# Edits to a nanobody against a Siphonobacter acyltransferase domain

The binder covered a patch of strands and adjoining loops, bordered by helices, on a phospholipid/glycerol acyltransferase domain-containing protein from Siphonobacter. All structures were modeled, and all binding outcomes were predictions rather than measurements.

Target: MFRWIAASLFRLAGWKLAGPYPTSLSKYVLMVAPHATSKDFFVGVGARAAIGHWIYYLGKKELFKPAPVAWFMKAMGGYPVDRGKTKNFVDSVVDLFNNHQEFRICVTPEGTRGDVTELKTGFYYMALKAQVPIIFCAFDYARKLVYFGEPFRPTGNWNQDKVEIARFFNTVQGTRKSWIQHYLSEA

Starting nanobody: QVQLVESGGGLAKPGGSLRLSCVATGTIYPINVMGWYRQAPGKDRELVAEITRMRRTNYADSVKGRFTISRDDAKNAVYLQMSDLKSEDTAVYYCNIRHLFFDPGRSERYDYWGQGTRVTVSS

This is the structural model for those sequences.
């Protein structure tokens, strides 16, 4: 019920979904970029509603307290990650992929709404180690478009793969961050 | 409206080369798939080559190793380098582009076609 309302508001605001979103994939890492405004959350919620697939965003377990806050965060798509005392965050996420039949996460590897020259690479190594594809998801405010690339399988060569990632996001009209041209110049 | 302008067709001898070009105008949306199809007299239109935004290619078996497809997203252009041409490559070649949009539970595919450019391979 509320999903239909969110999807309808997304369309009434003039937003469209485009690209070969892989409806058959049960596991992936969704890379969302650019991350430049607080509006990104609302655009993301609307897009997820229109897709009809549940996609988590990850947060530290400690942020899911007390119980009413935890309920709200989970209702909005939050997934608490327990890093454990002996594992890093990437390995904890890989375990979640391995222990679920369906697990889809979204990440914003720019890490900040401000400009950056490098991406945080955790998402790449999550996908590589979990053997799941990365789906590129571009927010294009100039066109009011959320568009998807076809599934990308990390090769293990970050220096090579980062150029392909930048090539996809280089077509965004509107806010584009410095990491895109930085990585393209290394081609 | 979306317009496709093809160029590069013509007459070639067996073993020769041609380069087809196609430029799309009149769309503000990213093009998902760009490609070339051909139709010989008395035959159905068939895929020759296509290329996605992520540079994945698909070639007809009859042209693998002889034809190379590429795209330039800054120009909204797609190219087909044809080498080692054979008489069976004689056809009208059509540029195709594809937009893909979707709503809950469905997708909407829009194909746009050029007018065609003739390629003739004869001795």
């Amino acid at each position: 019920m509320f999903r239909w309302i969110a999807a309808s508001l997304f369309r009434l605001a003039g937003w469209k979904l485009a690209g070969p979103y892989p409806t058959s994939l049960s596991k992936y890492v969704l890379m969302v970029a650019p991350h430049a405004t607080s509006k990104d959350f609302f655009v993301g919620v609307g897009a997820r509603a229109a897709i009809g697939h549940w996609i988590y965003y990850l947060g530290k377990k400690e942020l899911f307290k007390p119980a009413p806050v935890a309920w709200f965060m989970k209702a909005m798509g939050g997934y608490p990650v327990d890093r454990g005392k002996t594992k890093n965050f990437v390995d904890s996420v890989v375990d979640l992929f391995n222990n679920h039949q369906e697990f889809r996460i979204c990440v914003t590897p720019e890490g900040t709404r401000g400009d950056v020259t490098e991406l945080k690479t955790g998402f790449y190594y999550m996908a590589l180690k979990a053997q799941v594809p990365i789906i590129f998801c571009a927010f294009d405010y100039a066109r009011k478009l959320v568009y998807f690339g076809e599934p990308f399988r990390p090769t293990g060569n970050w220096n090579q793969d980062k150029v392909e990632i930048a090539r996809f996001f280089n077509t965004v009209q509107g806010t584009r961050k410095s990491w895109i041209q930085h990585y393209l110049s290394e081609a | 409206q979306v317009q496709l302008v093809e160029s590069g067709g013509g007459l070639a001898k067996p073993g020769g080369s041609l380069r087809l070009s196609c430029v799309a105008t009149g769309t503000i949306y990213p093009i998902n798939v760009m490609g070339w199809y051909r139709q010989a007299p008395g035959k159905d239109r068939e895929l020759v080559a296509e290329i996605t935004r992520m540079r994945r290619t698909n070639y007809a078996d009859s042209v693998k190793g002889r034809f190379t497809i590429s795209r330039d997203d800054a120009k909204n252009a797609v190219y087909l380098q044809m080498s080692d041409l054979k008489s069976e490559d004689t056809a009208v070649y059509y540029c195709n582009i594809r937009h893909l949009f979707f709503d809950p539970g469905r997708s909407e595919r829009y194909d746009y076609w050029g007018q065609g450019t003739r390629v003739t391979v004869s001795s």

Numbering is sequential along each chain, not by an antibody scheme. Edited residues belong to the binder, and their contacts to the target. Each step was compared with the reference, the best design up to that point.

Step 1. D103->N altered a CDR3 residue that only grazed target R11. Our model estimated that the edit boosted binding, and it entered the reference. The asparagine brushed R11 and A50, but such faint contacts did not explain the gain.

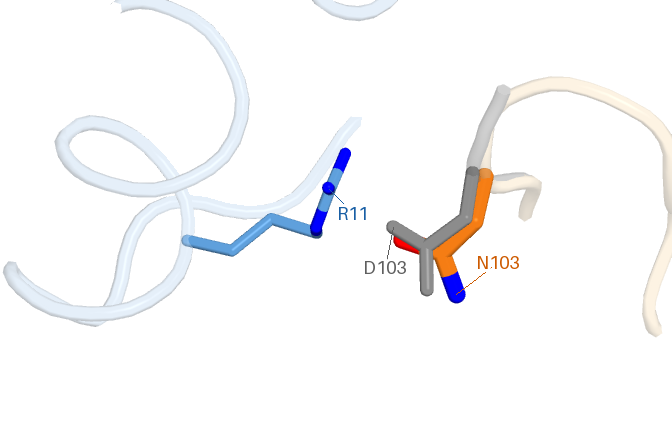
D103->N near target R11, with the old side chain gray, the new one orange and target residues blue. Only one of the repeated predictions is pictured each time, with dashes for its possible hydrogen bonds; the description keeps to bonds found in a majority of the models.

Step 2. Y29->D + N103->G changed a CDR1 tyrosine resting on target L145 and the asparagine near R11 and A50. Judged against the reference, the pair conferred greatly diminished predicted binding. No reliable complex emerged. Aspartate is a poor partner for leucine and glycine loosens a loop, so either could have been responsible.

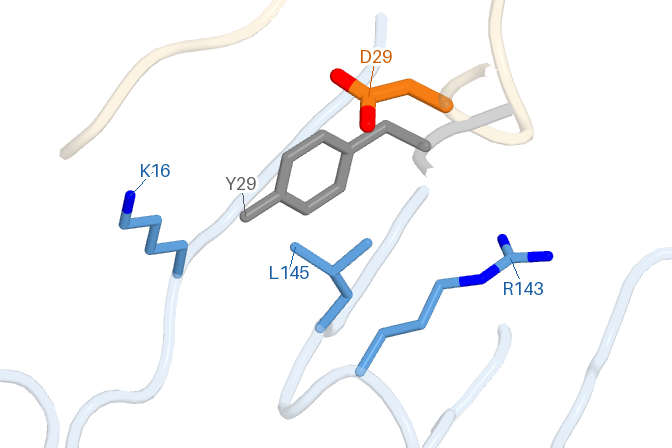
Y29->D beside target K16, R143 and L145.

Step 3. I28->D + P30->L changed two CDR1 residues: the isoleucine hydrogen-bonded through its backbone to target R143, and the proline lay against L145 and Y147. In this variant, the binder's modeled hold was weaker. The backbone bond survived and binder Y29 gained a hydrogen bond to K16, but the leucine met R143 and Y147 while missing L145, a possible source of the decline.

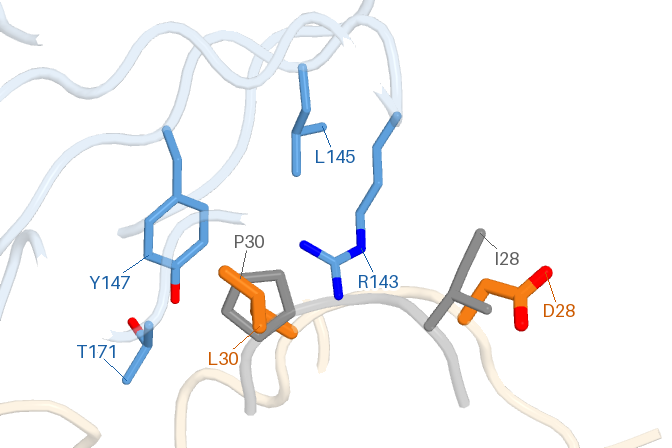
I28->D + P30->L with target R143, L145 and Y147.

Step 4. Y29->S + R56->W replaced the tyrosine on target L145 and a CDR2 arginine that formed a salt bridge with E150 and a hydrogen bond to the P151 backbone. Predictions suggested far poorer binding. The binder could not be placed with confidence. Losing the ring, the charge pair or both may have been the cause.

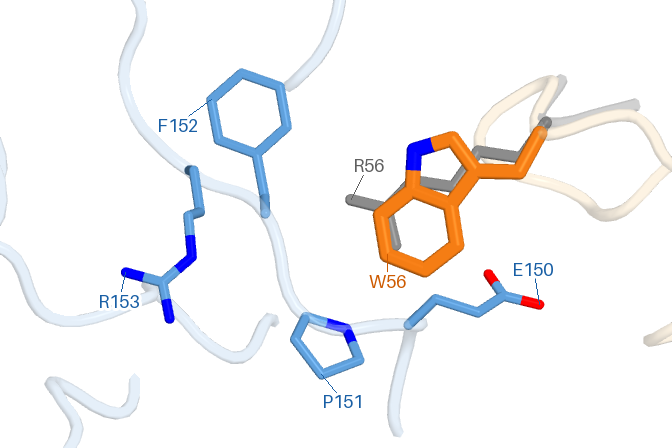
R56->W beside target E150, P151 and F152.

Step 5. P30->S + L100->I changed the proline on target L145 and Y147, and a CDR3 leucine that touched G19 and P20 and paired backbones with G19. The computed effect was strongly unfavorable for binding, with no dependable pose. Serine might have relaxed CDR1, or isoleucine's branch might have disturbed the backbone pairing.

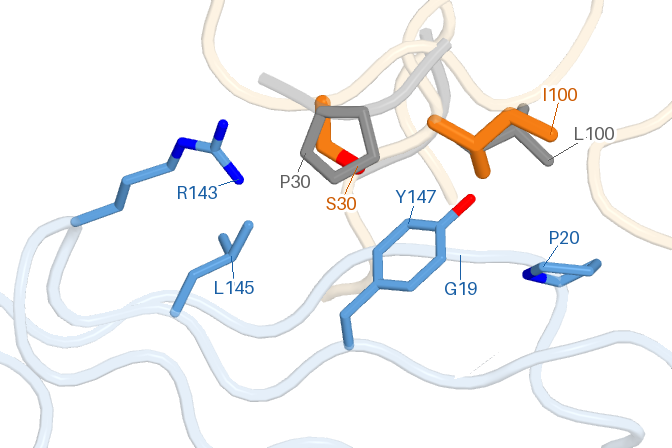
P30->S + L100->I with target G19, P20, L145 and Y147.

Step 6. Y29->F + F102->Q altered the tyrosine on target L145 and a CDR3 phenylalanine that paired backbones with L17 and nestled among L17, A18, Y21 and F148. Our model estimated that the pair diminished binding. Binder F29 touched K16 and L145. Q102 kept the backbone pairing and added a hydrogen bond to the G19 backbone, but lost A18 and F148. Poorer filling of this hydrophobic pocket was the likelier cause, though it was not isolated.

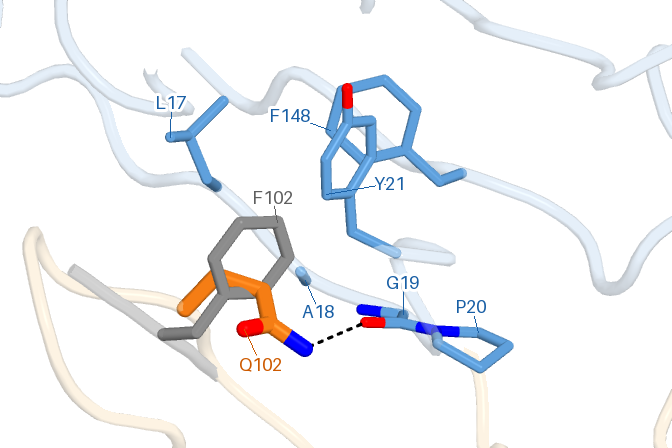
F102->Q among target L17, A18, G19, Y21 and F148.

Step 7. Y29->R alone replaced the ring lying on target L145. Relative to the reference, it conferred much weaker predicted binding and left no credible pose. Of the replacements at this position, only phenylalanine had retained a confident complex, suggesting a need for an aromatic ring. Nearby target K16 and R143 may also have repelled the arginine.

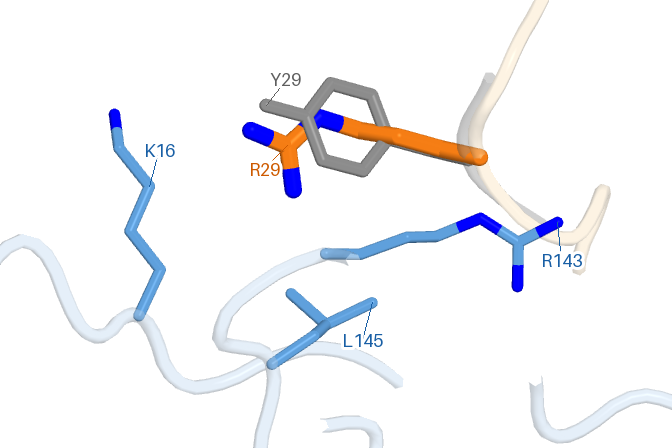
Y29->R beside target K16, R143 and L145.

Step 8. I31->L + F101->L changed a CDR1 isoleucine in marginal contact with target Y147 and a CDR3 phenylalanine lying across K16 and A18. The variant's modeled hold was far weaker, and its placement was uncertain. Both edits preserved hydrophobicity, so shape probably mattered at one or both sites.

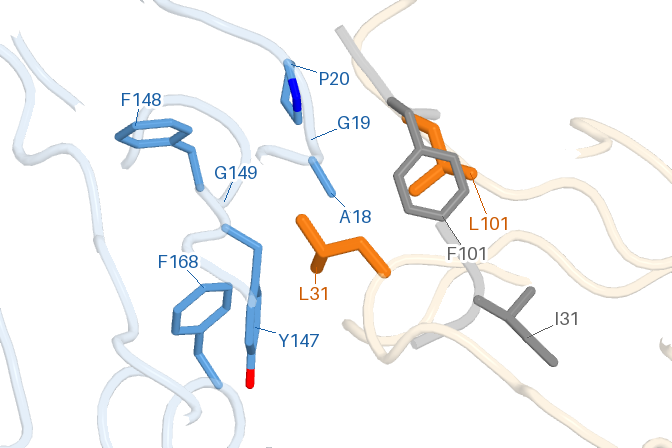
I31->L + F101->L with target A18, G19 and Y147.

Step 9. I28->K + R53->N changed the residue backbone-bonded to target R143 and a CDR2 arginine that lay against Y147, F168 and T171, hydrogen-bonding to T171 and the F168 backbone. Predictions suggested better binding, and both edits joined the reference. Binder K28 kept the backbone bond. N53 touched Y147 and G149 and hydrogen-bonded to Y147 and the backbones of F148 and E150, while binder I31 gained a backbone bond to Y147. The shorter side chain may have allowed closer seating, but neither edit was tested alone.

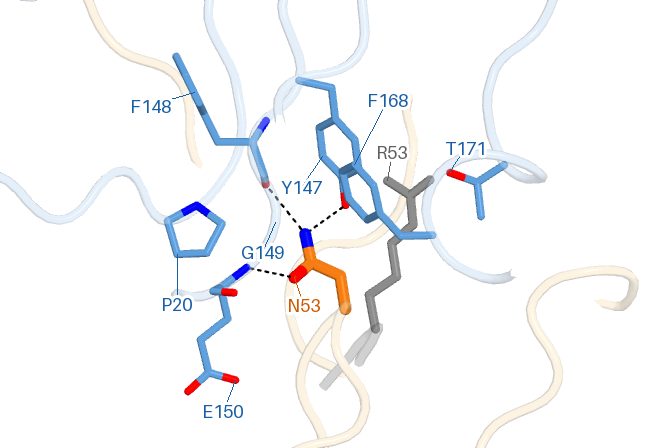
R53->N among target Y147, F148, G149, E150, F168 and T171.

Step 10. N53->L replaced the asparagine bonded to target Y147, F148 and E150. The computed effect was roughly neutral for binding, and the reference stood. Leucine rested on Y147 and F168 without those bonds. Binder I31 lost its bond to Y147, D73 left T171, and R55 moved away from the like-charged R167. Hydrophobic packing and reduced repulsion may have offset the losses.

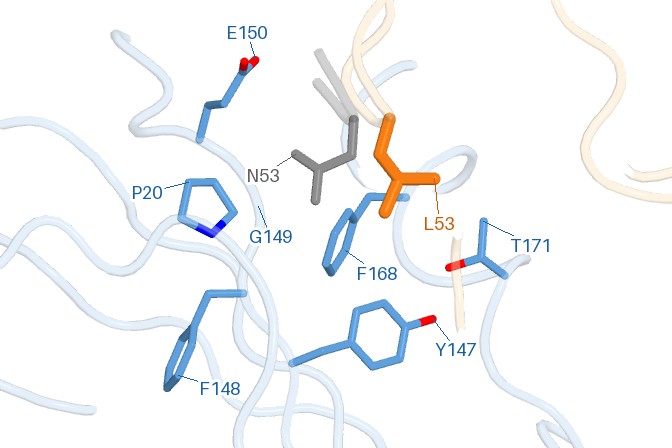
N53->L among target Y147, F148, E150 and F168.

Step 11. P30->V + N53->Y changed the proline, now touching target R143, L145 and Y147, and the same hydrogen-bonding asparagine. Our model estimated that the pair sharply diminished binding. Valine kept only Y147, while tyrosine touched F168 and bonded to the F148 backbone. Binder I31, M54 and D73 lost contacts with Y147, G149 and T171, respectively, as though both loops had been displaced.

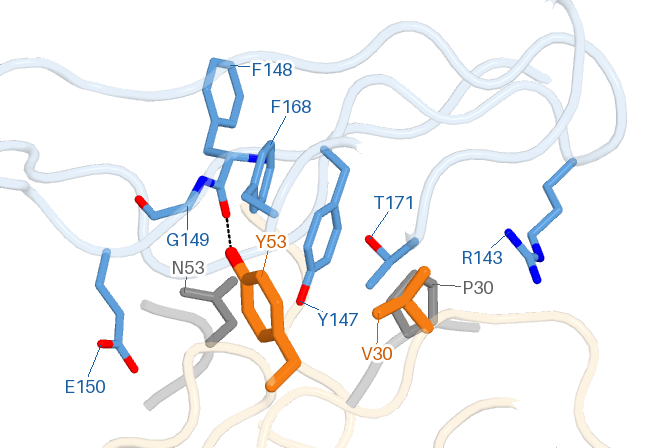
P30->V + N53->Y with target R143, Y147, F148 and F168.

Step 12. N53->Y + N103->D changed the asparagine beside target Y147 and the one skimming R11. Against the reference, the pair conferred greatly reduced predicted binding. Binder D103 formed a salt bridge with R11, N32 bonded to Y147, and Y53 touched G149 and F168 and bonded to the E150 backbone. However, I31, M54 and D73 lost the same contacts as in step 11. The tyrosine was a likely cause, although aspartate had also been the poorer choice in step 1.

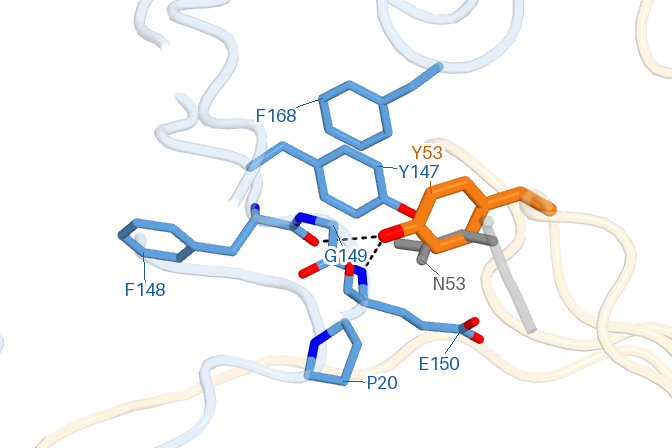
N53->Y among target Y147, G149, E150 and F168.

Step 13. M54->E replaced a CDR2 methionine enclosed by target F136, G149, E150, F152 and F168. The binder's modeled hold was far weaker, with no trustworthy pose. Burying a carboxylate among three phenylalanines, close to acidic E150 and E164, was probably costly.

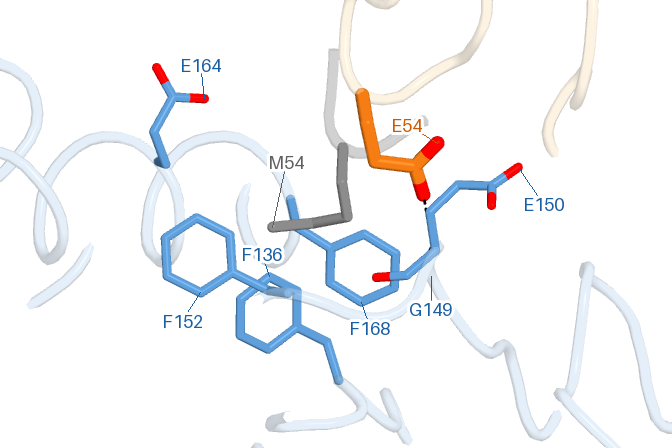
M54->E among target F136, E150, F152, E164 and F168.

Step 14. F102->W + N103->T changed the phenylalanine, which now touched target L17 and Y21 and still paired backbones with L17, and the asparagine grazing R11. Predictions suggested better binding, and both edits were carried forward. Tryptophan kept those contacts, reached A18, A50, I51 and F148, and hydrogen-bonded to the G19 backbone. Threonine settled against R11, while binder L100 lost P20. A fuller pocket plausibly helped, but the two contributions were not separated.

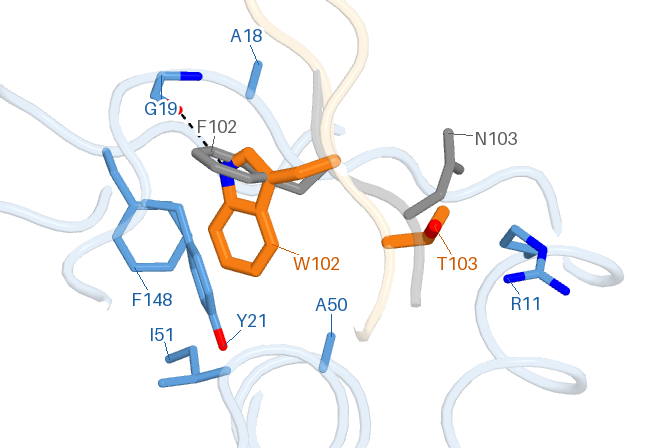
F102->W + N103->T with target R11, G19, Y21, A50, I51 and F148.

Step 15. N53->F alone replaced the asparagine linked to target Y147, F148 and E150. The computed effect was strongly unfavorable for binding. The ring lay instead against R167, F168 and T171. Binder Y29 lost K16, I31 its Y147 bond and M54 its G149 contact, although R56 regained P151 and L100 regained P20. Since leucine had been tolerated without hydrogen bonds, aromatic bulk was the probable problem, consistent with both tyrosine variants.

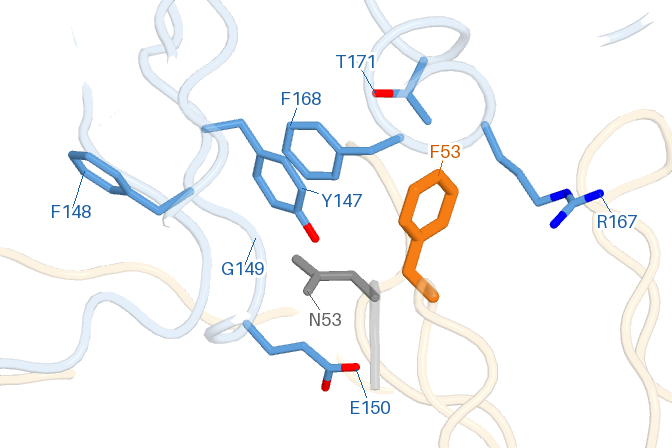
N53->F among target Y147, R167, F168 and T171.

Step 16. P30->L alone replaced the proline against target R143, L145 and Y147. Our model estimated that it greatly diminished binding. Leucine again missed L145, although binder L100 recovered P20. Together with the serine and valine variants, this suggested that proline's compact ring fitted the site and held CDR1 in shape.

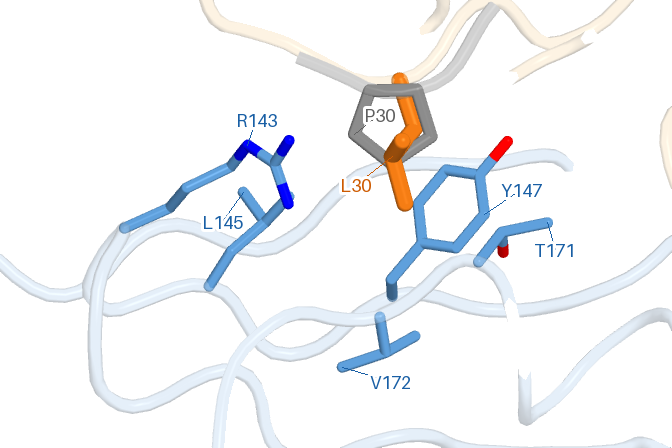
P30->L beside target R143, L145 and Y147.

Step 17. M54->Y + L100->M changed the methionine amid target F136, F152 and F168 and the leucine paired with G19. Compared with the reference, the pair conferred far weaker predicted binding, and no convincing complex formed. A rigid tyrosine may not have fitted where flexible methionine did, though the edit at binder position 100 could also have contributed.

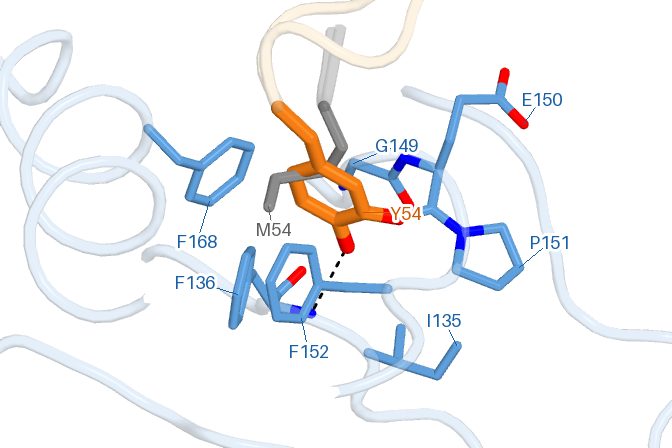
M54->Y among target F136, E150, F152 and F168.

The best design came from step 14 and carried I28->K + R53->N + F102->W + D103->T. Its predicted binding was far better than that of the start, with moderate confidence in the interface.

Final nanobody: QVQLVESGGGLAKPGGSLRLSCVATGTKYPINVMGWYRQAPGKDRELVAEITNMRRTNYADSVKGRFTISRDDAKNAVYLQMSDLKSEDTAVYYCNIRHLFWTPGRSERYDYWGQGTRVTVSS

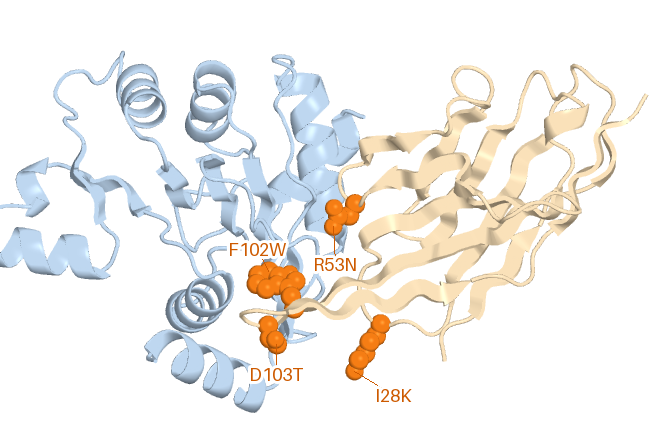
The final complex, with the target pale blue, the binder pale orange and side chains differing from the start as orange spheres.

The predictions favored an interface carried by all three CDRs. In CDR1, they favored an aromatic residue at 29 against target K16 and L145, and proline at 30 against R143, L145 and Y147. In CDR2, they favored asparagine or leucine at 53 beside target Y147, and methionine at 54 among F136, F152 and F168. In CDR3, they favored a large aromatic at 102, backbone-paired with target L17 and filling the Y21 and F148 pocket, followed by a small neutral polar residue near R11. Binder I31, R56, L100 and F101 also appeared worth keeping, although each was changed only alongside another edit. The predictions disfavored charged or small polar residues at 29, replacement of proline 30, aromatic rings at 53 and an acid at 54.